# Design notebook: a minibinder for limonene-1,2-epoxide hydrolase

The target is limonene-1,2-epoxide hydrolase from Actinomycetota.

Target sequence: MSPARCWPSTAASRARTSNLGSPTCELSHNGGRLGHPPYPIYARAMGDVQERNKAIAARYWEALYSHDWEAVAGFFSPTANYVDKGLGESLGGAHGPDEIVARLRLGLDPVEAHNHVEGMMIAEGDIVVTEHEEEWVFHTGERILHPFASVMVFAPDGKIERWWDYSNLGNLLDNAPAWWLEHIAQGYRSAEK

Starting design, the first working design: MEELIKEIRENFSKKKADKLILILEKKGDEITDDQIERIREVMEEYPDDTDIGVVKIIKIIME

Here is the predicted structure of the unmutated complex.
């Protein structure tokens, strides 16, 4: 287990930028030729946003799996939208930080342990995809390990604007205790009210 | 009720069906004919062992 690889690099991304000012002109060792800043320089500038967004996503996961709900709410824009794609927007969606936290707490507050098994994180444009797993342990003895892929779209200010999950919901439904299934079924729509 | 249980077993995989039937049987006589028909409607709309069908049926049972 070594899930730390994805987020601790917050310092690394900053330490690399010798200055926040601007990279300026010495970019240029794109082949040592000048007047052709085609791919490398542009890619590095875009990479800075991607590295920032990946660092934010990594800190988000730490907050979520610690159940630090005040911190979790702070990652989202006021207009953020969450969807569990296995359930669709009407049943699995939440809008805005308060509804998103309420939705997450509905499922997670009764879980005795909620552990993150970090996987891979990639970014392109304003999007970060995290492919990872979680472990759920219920006080009644059930233990479920299942994969998630999470897609996040970041606003320019670094807030999460959209987030959706592709999870192995069938495995969760197959193996979670009936009392938990009853609990979430009663509450899913109430998170939208 | 026996007919609905059979329909659930035909529509869902064993683990899902067993879970649904367990929850349904806990409610027993509290399940109304209206709930039964609405459960059937879910299975018509979401055939073939869907996760969303499971959640929608449990919501109806728990009303």
């Amino acid at each position: 287990m070594s899930p730390a690889r994805c987020w601790p690099s917050t310092a690394a991304s900053r330490a690399r930028t010798s200055n926040l000012g601007s990279p300026t002109c010495e970019l240029s060792h794109n082949g040592g030729r000048l007047g052709h800043p085609p791919y490398p320089i542009y890619a590095r500038a875009m990479g800075d946003v991607q590295e920032r967004n990946k660092a934010i996503a990594a800190r988000y996961w730490e907050a979520l799996y610690s159940h630090d709900w005040e911190a979790v709410a702070g990652f989202f824009s006021p207009t953020a939208n969450y969807v569990d794609k296995g359930l669709g927007e009407s049943l699995g969606g939440a809008h805005g930080p308060d509804e998103i936290v309420a939705r997450l707490r509905l499922g997670l507050d009764p879980v005795e342990a909620h552990n993150h098994v970090e996987g891979m994180m990639i970014a392109e444009g304003d999007i970060v995809v995290t492919e990872h797993e979680e472990e759920w342990v219920f006080h009644t003895g059930e233990r479920i390990l299942h994969p998630f892929a999470s897609v996040m779209v970041f606003a320019p200010d670094g807030k999460i604007e959209r987030w959706w999950d592709y999870s192995n919901l069938g495995n969760l439904l197959d193996n979670a205790p009936a009392w938990w299934l009853e609990h979430i079924a009663q509450g899913y729509r109430s998170a939208e009210k | 009720m026996e007919e609905l249980i059979k329909e659930i077993r035909e529509n869902f995989s064993k683990k899902k069906a067993d879970k649904l039937i367990l929850i349904l049987e806990k409610k027993g006589d509290e399940i109304t004919d209206d709930q039964i028909e609405r459960i059937r409607e879910v299975m018509e709309e979401y055939p073939d062992d869907t996760d969303i069908g499971v959640v929608k049926i449990i919501k109806i049972i728990m009303e």

All structures here are computed models, and whether a mutation strengthened, weakened or preserved binding was likewise judged by computation, not measured.

## Ile23 on helix 2 and Lys59 on helix 4

The first candidate carried I23R and K59F. The modelled interaction got much weaker, and the working design stayed as it was. Binder Ile23 had packed against target Ala178 and Glu182, while Lys59 packed on Leu91 and Ala185 and hydrogen-bonded to the backbone of Ala185. With both replaced, the model found no definite placement for the binder. Arginine probably suits the greasy Ala178 contact poorly, but the pair leaves each mutation's share unknown.

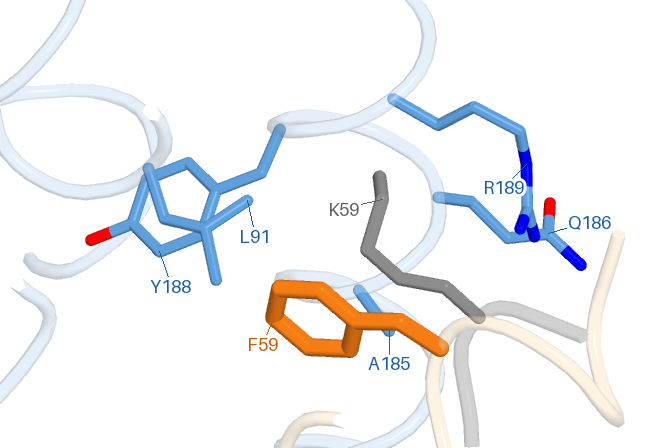
K59F in close-up, old side chain gray and new one orange, with target residues Leu91, Ala185, Gln186, Tyr188 and Arg189 in blue. Only one of the repeated predictions is pictured each time, with dashes for its possible hydrogen bonds; a bond that most other predictions lack is treated as absent in the text.

## The target-facing side of helix 4

The next candidate combined D51N and K56Y, both on helix 4. The modelled interaction became much stronger, and both mutations were carried forward. Asp51 had packed on target Leu169 and Leu173 and hydrogen-bonded to the backbone of Gly170; Asn51 kept the packing but lost that bond. Lys56 had hardly met the target, whereas Tyr56 packed on Leu91, Ser190 and Lys193. The tyrosine's broad aromatic ring plausibly helped, though the two mutations were not separated. Elsewhere, binder Glu45 gained a salt bridge with target Lys193.

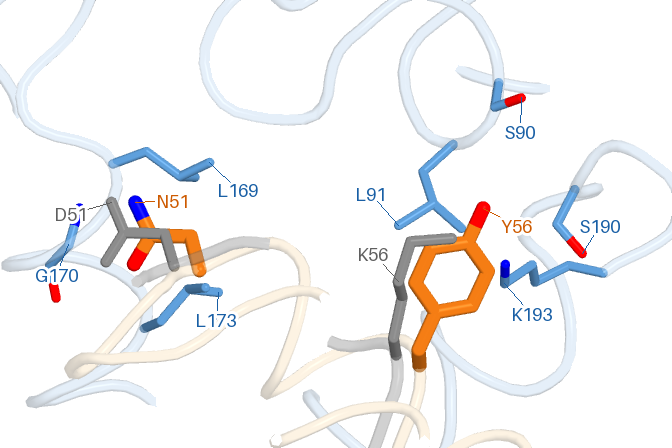
D51N and K56Y, with target residues Ser90, Leu91, Leu169, Gly170, Leu173, Ser190 and Lys193.

V54F came next, alone, also on helix 4. It made the modelled interaction stronger and joined the working design. Val54 had no lasting contact with the target at this stage; Phe54 packed on target Leu173 and Leu181. A larger hydrophobic side chain reaching two leucines is the likely reason. Neighboring Val55 meanwhile exchanged a contact with Ala185 for one with Leu87.

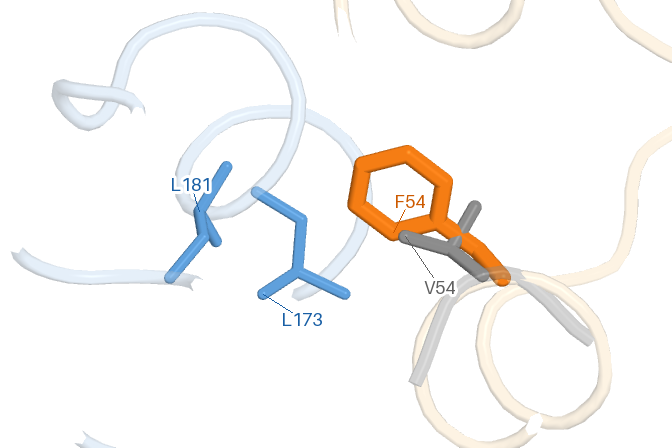
V54F, with target residues Leu173 and Leu181.

Another candidate joined L22F on helix 2 to I58N on helix 4. The modelled interaction weakened greatly, so neither mutation was kept. Leu22 had only grazed target Ala178, but Ile58 packed on Leu181 and Ala185. The variant had no dependable placement against the target. Polar asparagine is probably a poor substitute for isoleucine beside those hydrophobic residues, although L22F may have contributed.

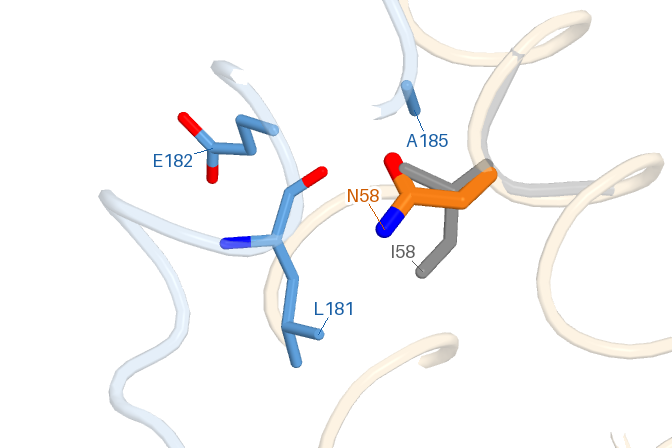
I58N, the variant laid onto the earlier design's pose, with target residues Leu181, Glu182 and Ala185.

N51D and Y56K were then tried together, restoring the original residues at both positions while Phe54 remained. The modelled interaction got weaker, and the working design kept Asn51 and Tyr56. Asp51 regained its hydrogen bond to the Gly170 backbone. Lys56, however, kept only the Leu91 packing, losing Tyr56's hydrogen bond to target Ser90 and its contact with Ser190. The regained bond evidently did not make up for the whole change, but the pair again hides the individual effects.

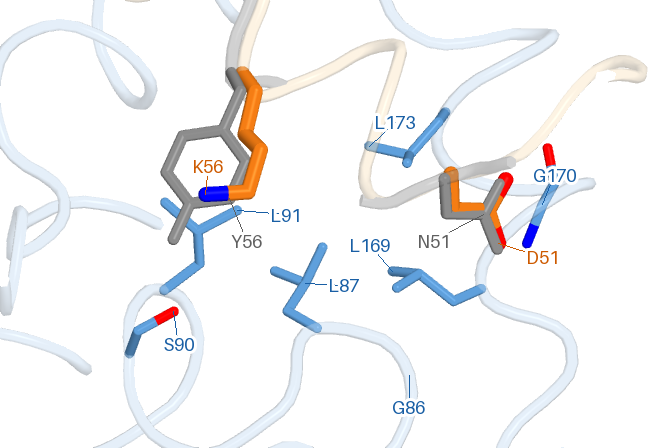
N51D and Y56K, with target residues Gly86, Leu87, Ser90, Leu91, Leu169, Gly170 and Leu173.

## Helix 2 and the far half of helix 4

K26R was a single mutation on helix 2. It left the modelled interaction about as strong as before, and Lys26 was retained. Both lysine and arginine formed a salt bridge with target Glu182. Their shared positive charge offers a simple explanation for the even result.

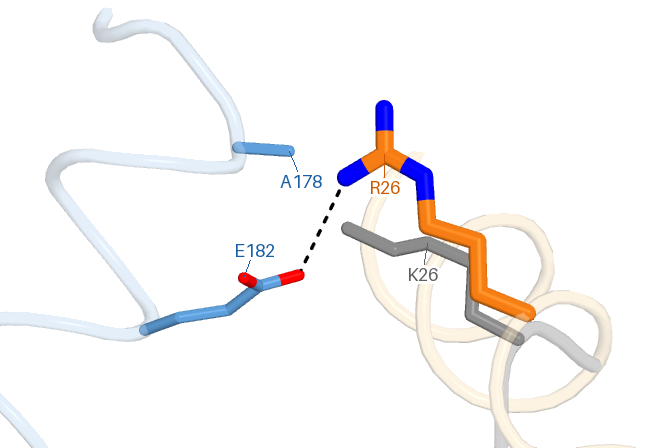
K26R, with target residues Ala178 and Glu182.

K59I, again a single mutation, altered helix 4. The modelled interaction was essentially unchanged, and the working design kept lysine. Lys59 had hydrogen-bonded to the backbone of target Ala185 and Tyr188 while packing on Ala185 and Ser190. Ile59 gave up those bonds but packed on Ala185, Tyr188 and Arg189. Hydrophobic contact may have compensated for the lost polar ones.

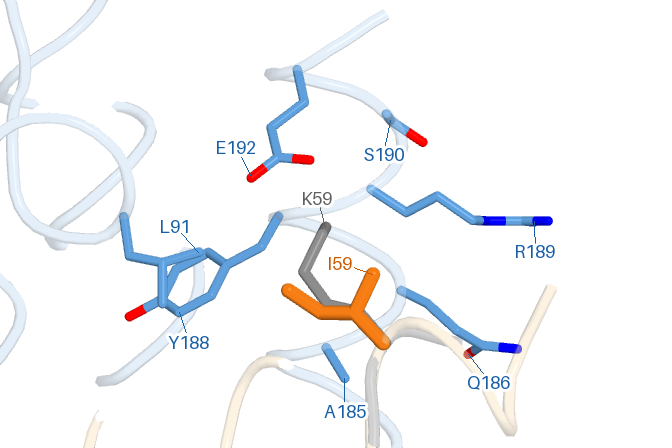
K59I, with target residues Leu91, Ala185, Gln186, Tyr188, Arg189, Ser190 and Glu192.

L22Y on helix 2 was paired with Y56H on helix 4. The result was a weaker modelled interaction, and both were dropped. Tyr22 packed on target Ala178, which Leu22 had scarcely reached. His56 still packed on Leu91 but lost the hydrogen bond to Ser90 and the contact with Ser190. Histidine's smaller ring may cover less of this patch, yet L22Y could also have played a part.

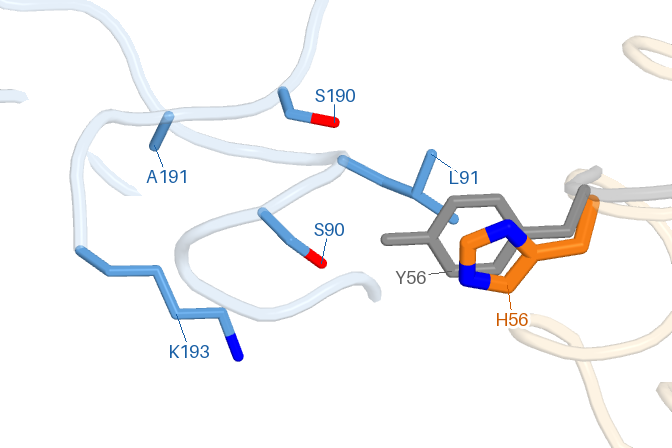
Y56H, with target residues Ser90, Leu91, Ser190, Ala191 and Lys193.

L22Q and K26M were tested together on helix 2. The modelled interaction held roughly level, and the working design did not change. Gln22, like Leu22, made only slight contact with target Ala178. Met26, having no charge, lost the salt bridge with Glu182 and scarcely touched it. New packing by binder Val55 on Ala185 and by Lys59 on Leu91 may have offset that loss.

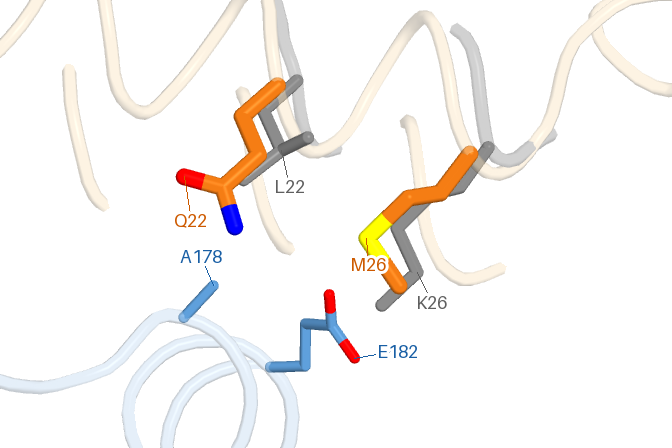
K26M and L22Q, with target residues Ala178 and Glu182.

The following candidate had K19L on helix 2 and M62K near the end of helix 4. Its modelled interaction was much weaker, so Lys19 and Met62 stayed. Lys19 had hydrogen-bonded to the backbone of target Leu173, Asp174 and Ala176 and packed on Leu181; Met62 packed on Glu182 and Gln186. The binder lost any clear placement. Leucine's side chain cannot form those hydrogen bonds, a likely part of the problem, but M62K was not tested apart.

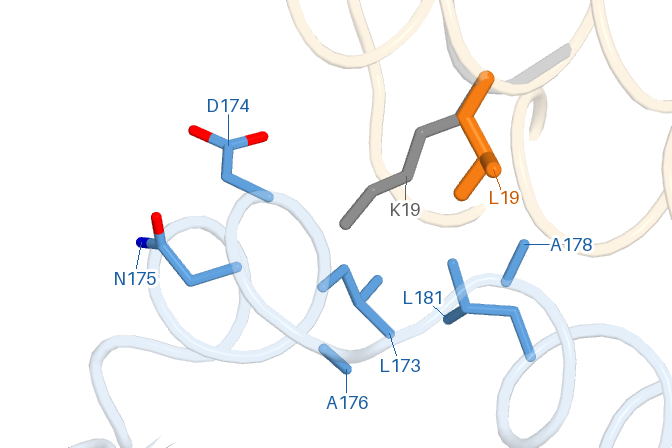
K19L, the variant laid onto the earlier design's pose, with target residues Leu173, Asp174, Asn175, Ala176, Ala178 and Leu181.

## Tyr56, Lys59 and Phe54 on helix 4

Y56V and K59S shortened two side chains on helix 4. The modelled interaction fell sharply, and the working design stood. Val56 barely met target Leu91 and lost Tyr56's contacts with Ser90 and Ser190. Ser59 packed on Ala185 and Arg189 but lost Lys59's hydrogen bonds to the backbone of Ala185 and Tyr188. The smaller side chains probably left too little contact between them; which loss mattered more is unresolved.

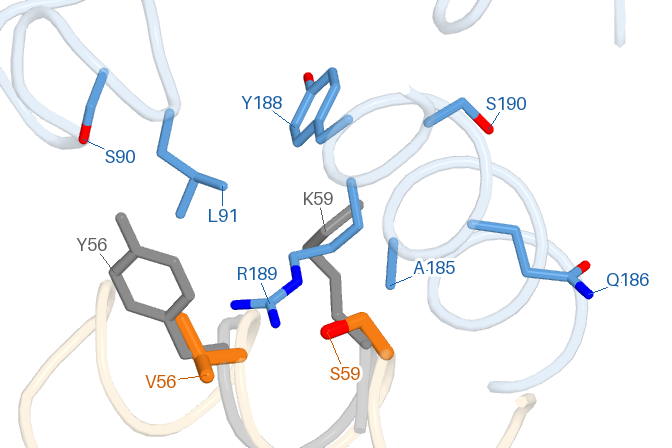
K59S and Y56V, with target residues Ser90, Leu91, Ala185, Gln186, Tyr188, Arg189 and Ser190.

F54Y alone revisited position 54. The modelled interaction stayed about the same, and phenylalanine was kept. Both aromatic side chains packed on target Leu173 and Leu181, which fits the similar result. Small changes elsewhere included a Lys19 contact gained with Ala178 and an Asn51 contact lost with Leu169.

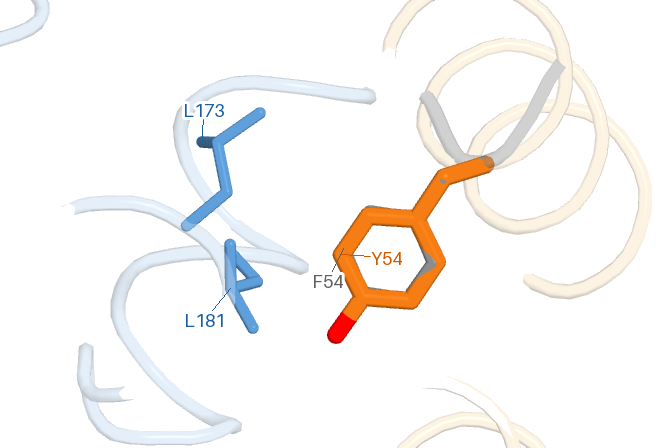
F54Y, with target residues Leu173 and Leu181.

## Positions at the edge and beyond

R38L on helix 3 was combined with E63M at the binder's last residue. The modelled interaction became much weaker, and neither was adopted. Arg38 and Glu63 had each made only marginal contact with target Lys193. In the variant the whole binder shifted; Ile52 lost Leu87 and Tyr56 lost Ser190, while Lys59 gained Leu91. These modest contact changes do not clearly explain so large a drop.

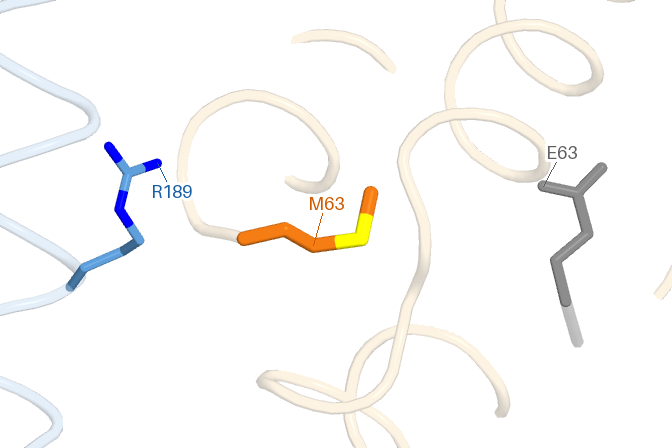
E63M, the old binder laid onto the new pose, with target residue Arg189.

E10K on helix 1 was joined by G53A on helix 4. The modelled interaction got stronger, and both mutations entered the working design. Neither position touched the target before or after. Lys16 gained a hydrogen bond to the Gly170 backbone, while Asn51 lost Leu169 and Tyr56 lost its bond to Ser90. The contacts do not settle why the change helped, or which mutation was responsible.

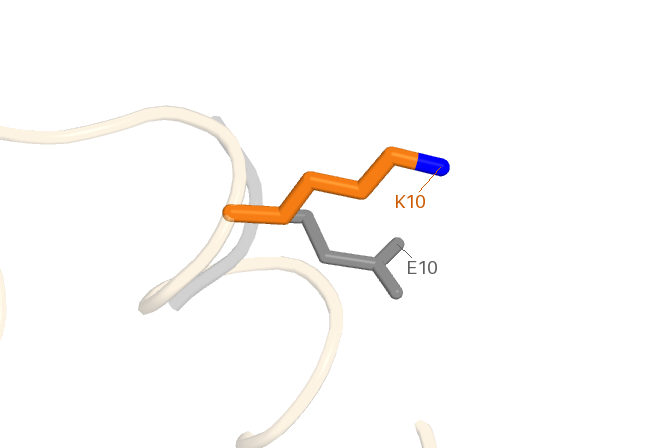
E10K, with no target residue close enough to be drawn.

## Lys19 and Ile23 on helix 2

K19Y and I23Q changed two helix 2 residues together. The modelled interaction weakened greatly, and the working design was left alone. Lys19 had hydrogen-bonded to the backbone of target Asp174 and Ala176 and packed on Ala178 and Leu181; Ile23 packed on Ala178 and Glu182. The variant had no reliable placement. Exchanging hydrophobic Ile23 for polar glutamine probably hurt, but K19Y may have been as costly.

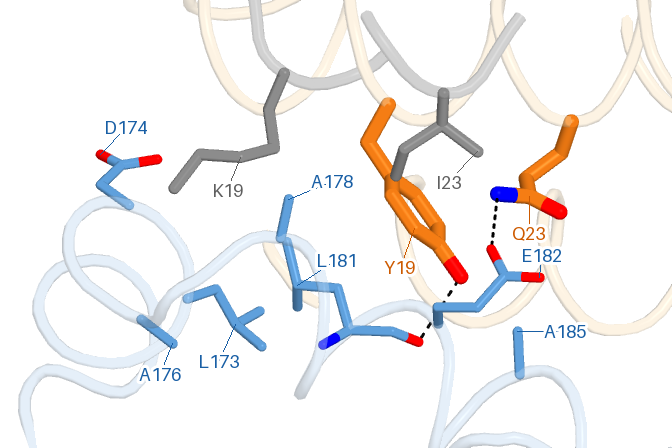
K19Y and I23Q, with target residues Leu173, Asp174, Ala176, Ala178, Leu181, Glu182 and Ala185.

## The final design

The overall best was the working design carrying D51N, K56Y, V54F, E10K and G53A. Its modelled interaction was much stronger than the starting design's.

Final design: MEELIKEIRKNFSKKKADKLILILEKKGDEITDDQIERIREVMEEYPDDTNIAFVYIIKIIME

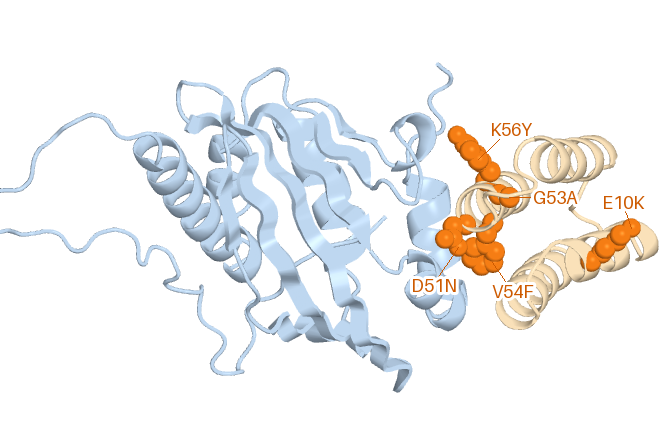
The whole final complex, target pale blue and binder pale orange, with side chains that differ from the start as orange spheres.

## What this target wants from a binder

The predictions favor two helices sharing the work. On helix 2, Lys15 and Lys16 suit acidic Asp174, while Lys19 both hydrogen-bonds to the target backbone and packs. Leucine and tyrosine at 19 each failed, though always with a partner mutation. Ile23 should probably stay hydrophobic, since the arginine and glutamine variants both did badly, again in pairs. Position 26 is more forgiving: arginine matched lysine, and even methionine was tolerated alongside L22Q.

On helix 4, position 54 favors a large aromatic side chain over Leu173 and Leu181, with phenylalanine and tyrosine about equal. Tyrosine looks best at 56, near Leu91; lysine, histidine and valine all came with weaker predictions, but never alone. Asn51 belongs to the favorable pair with Tyr56, so its own value is uncertain. Ile58 is best kept hydrophobic beside Leu181 and Ala185. Position 59 accepts lysine or isoleucine, while serine and phenylalanine appeared only in failed pairs.

The main things to avoid are polar replacements in the hydrophobic contacts and the loss of several contacts at once. Positions away from the target also deserve testing, because E10K with G53A helped without touching it.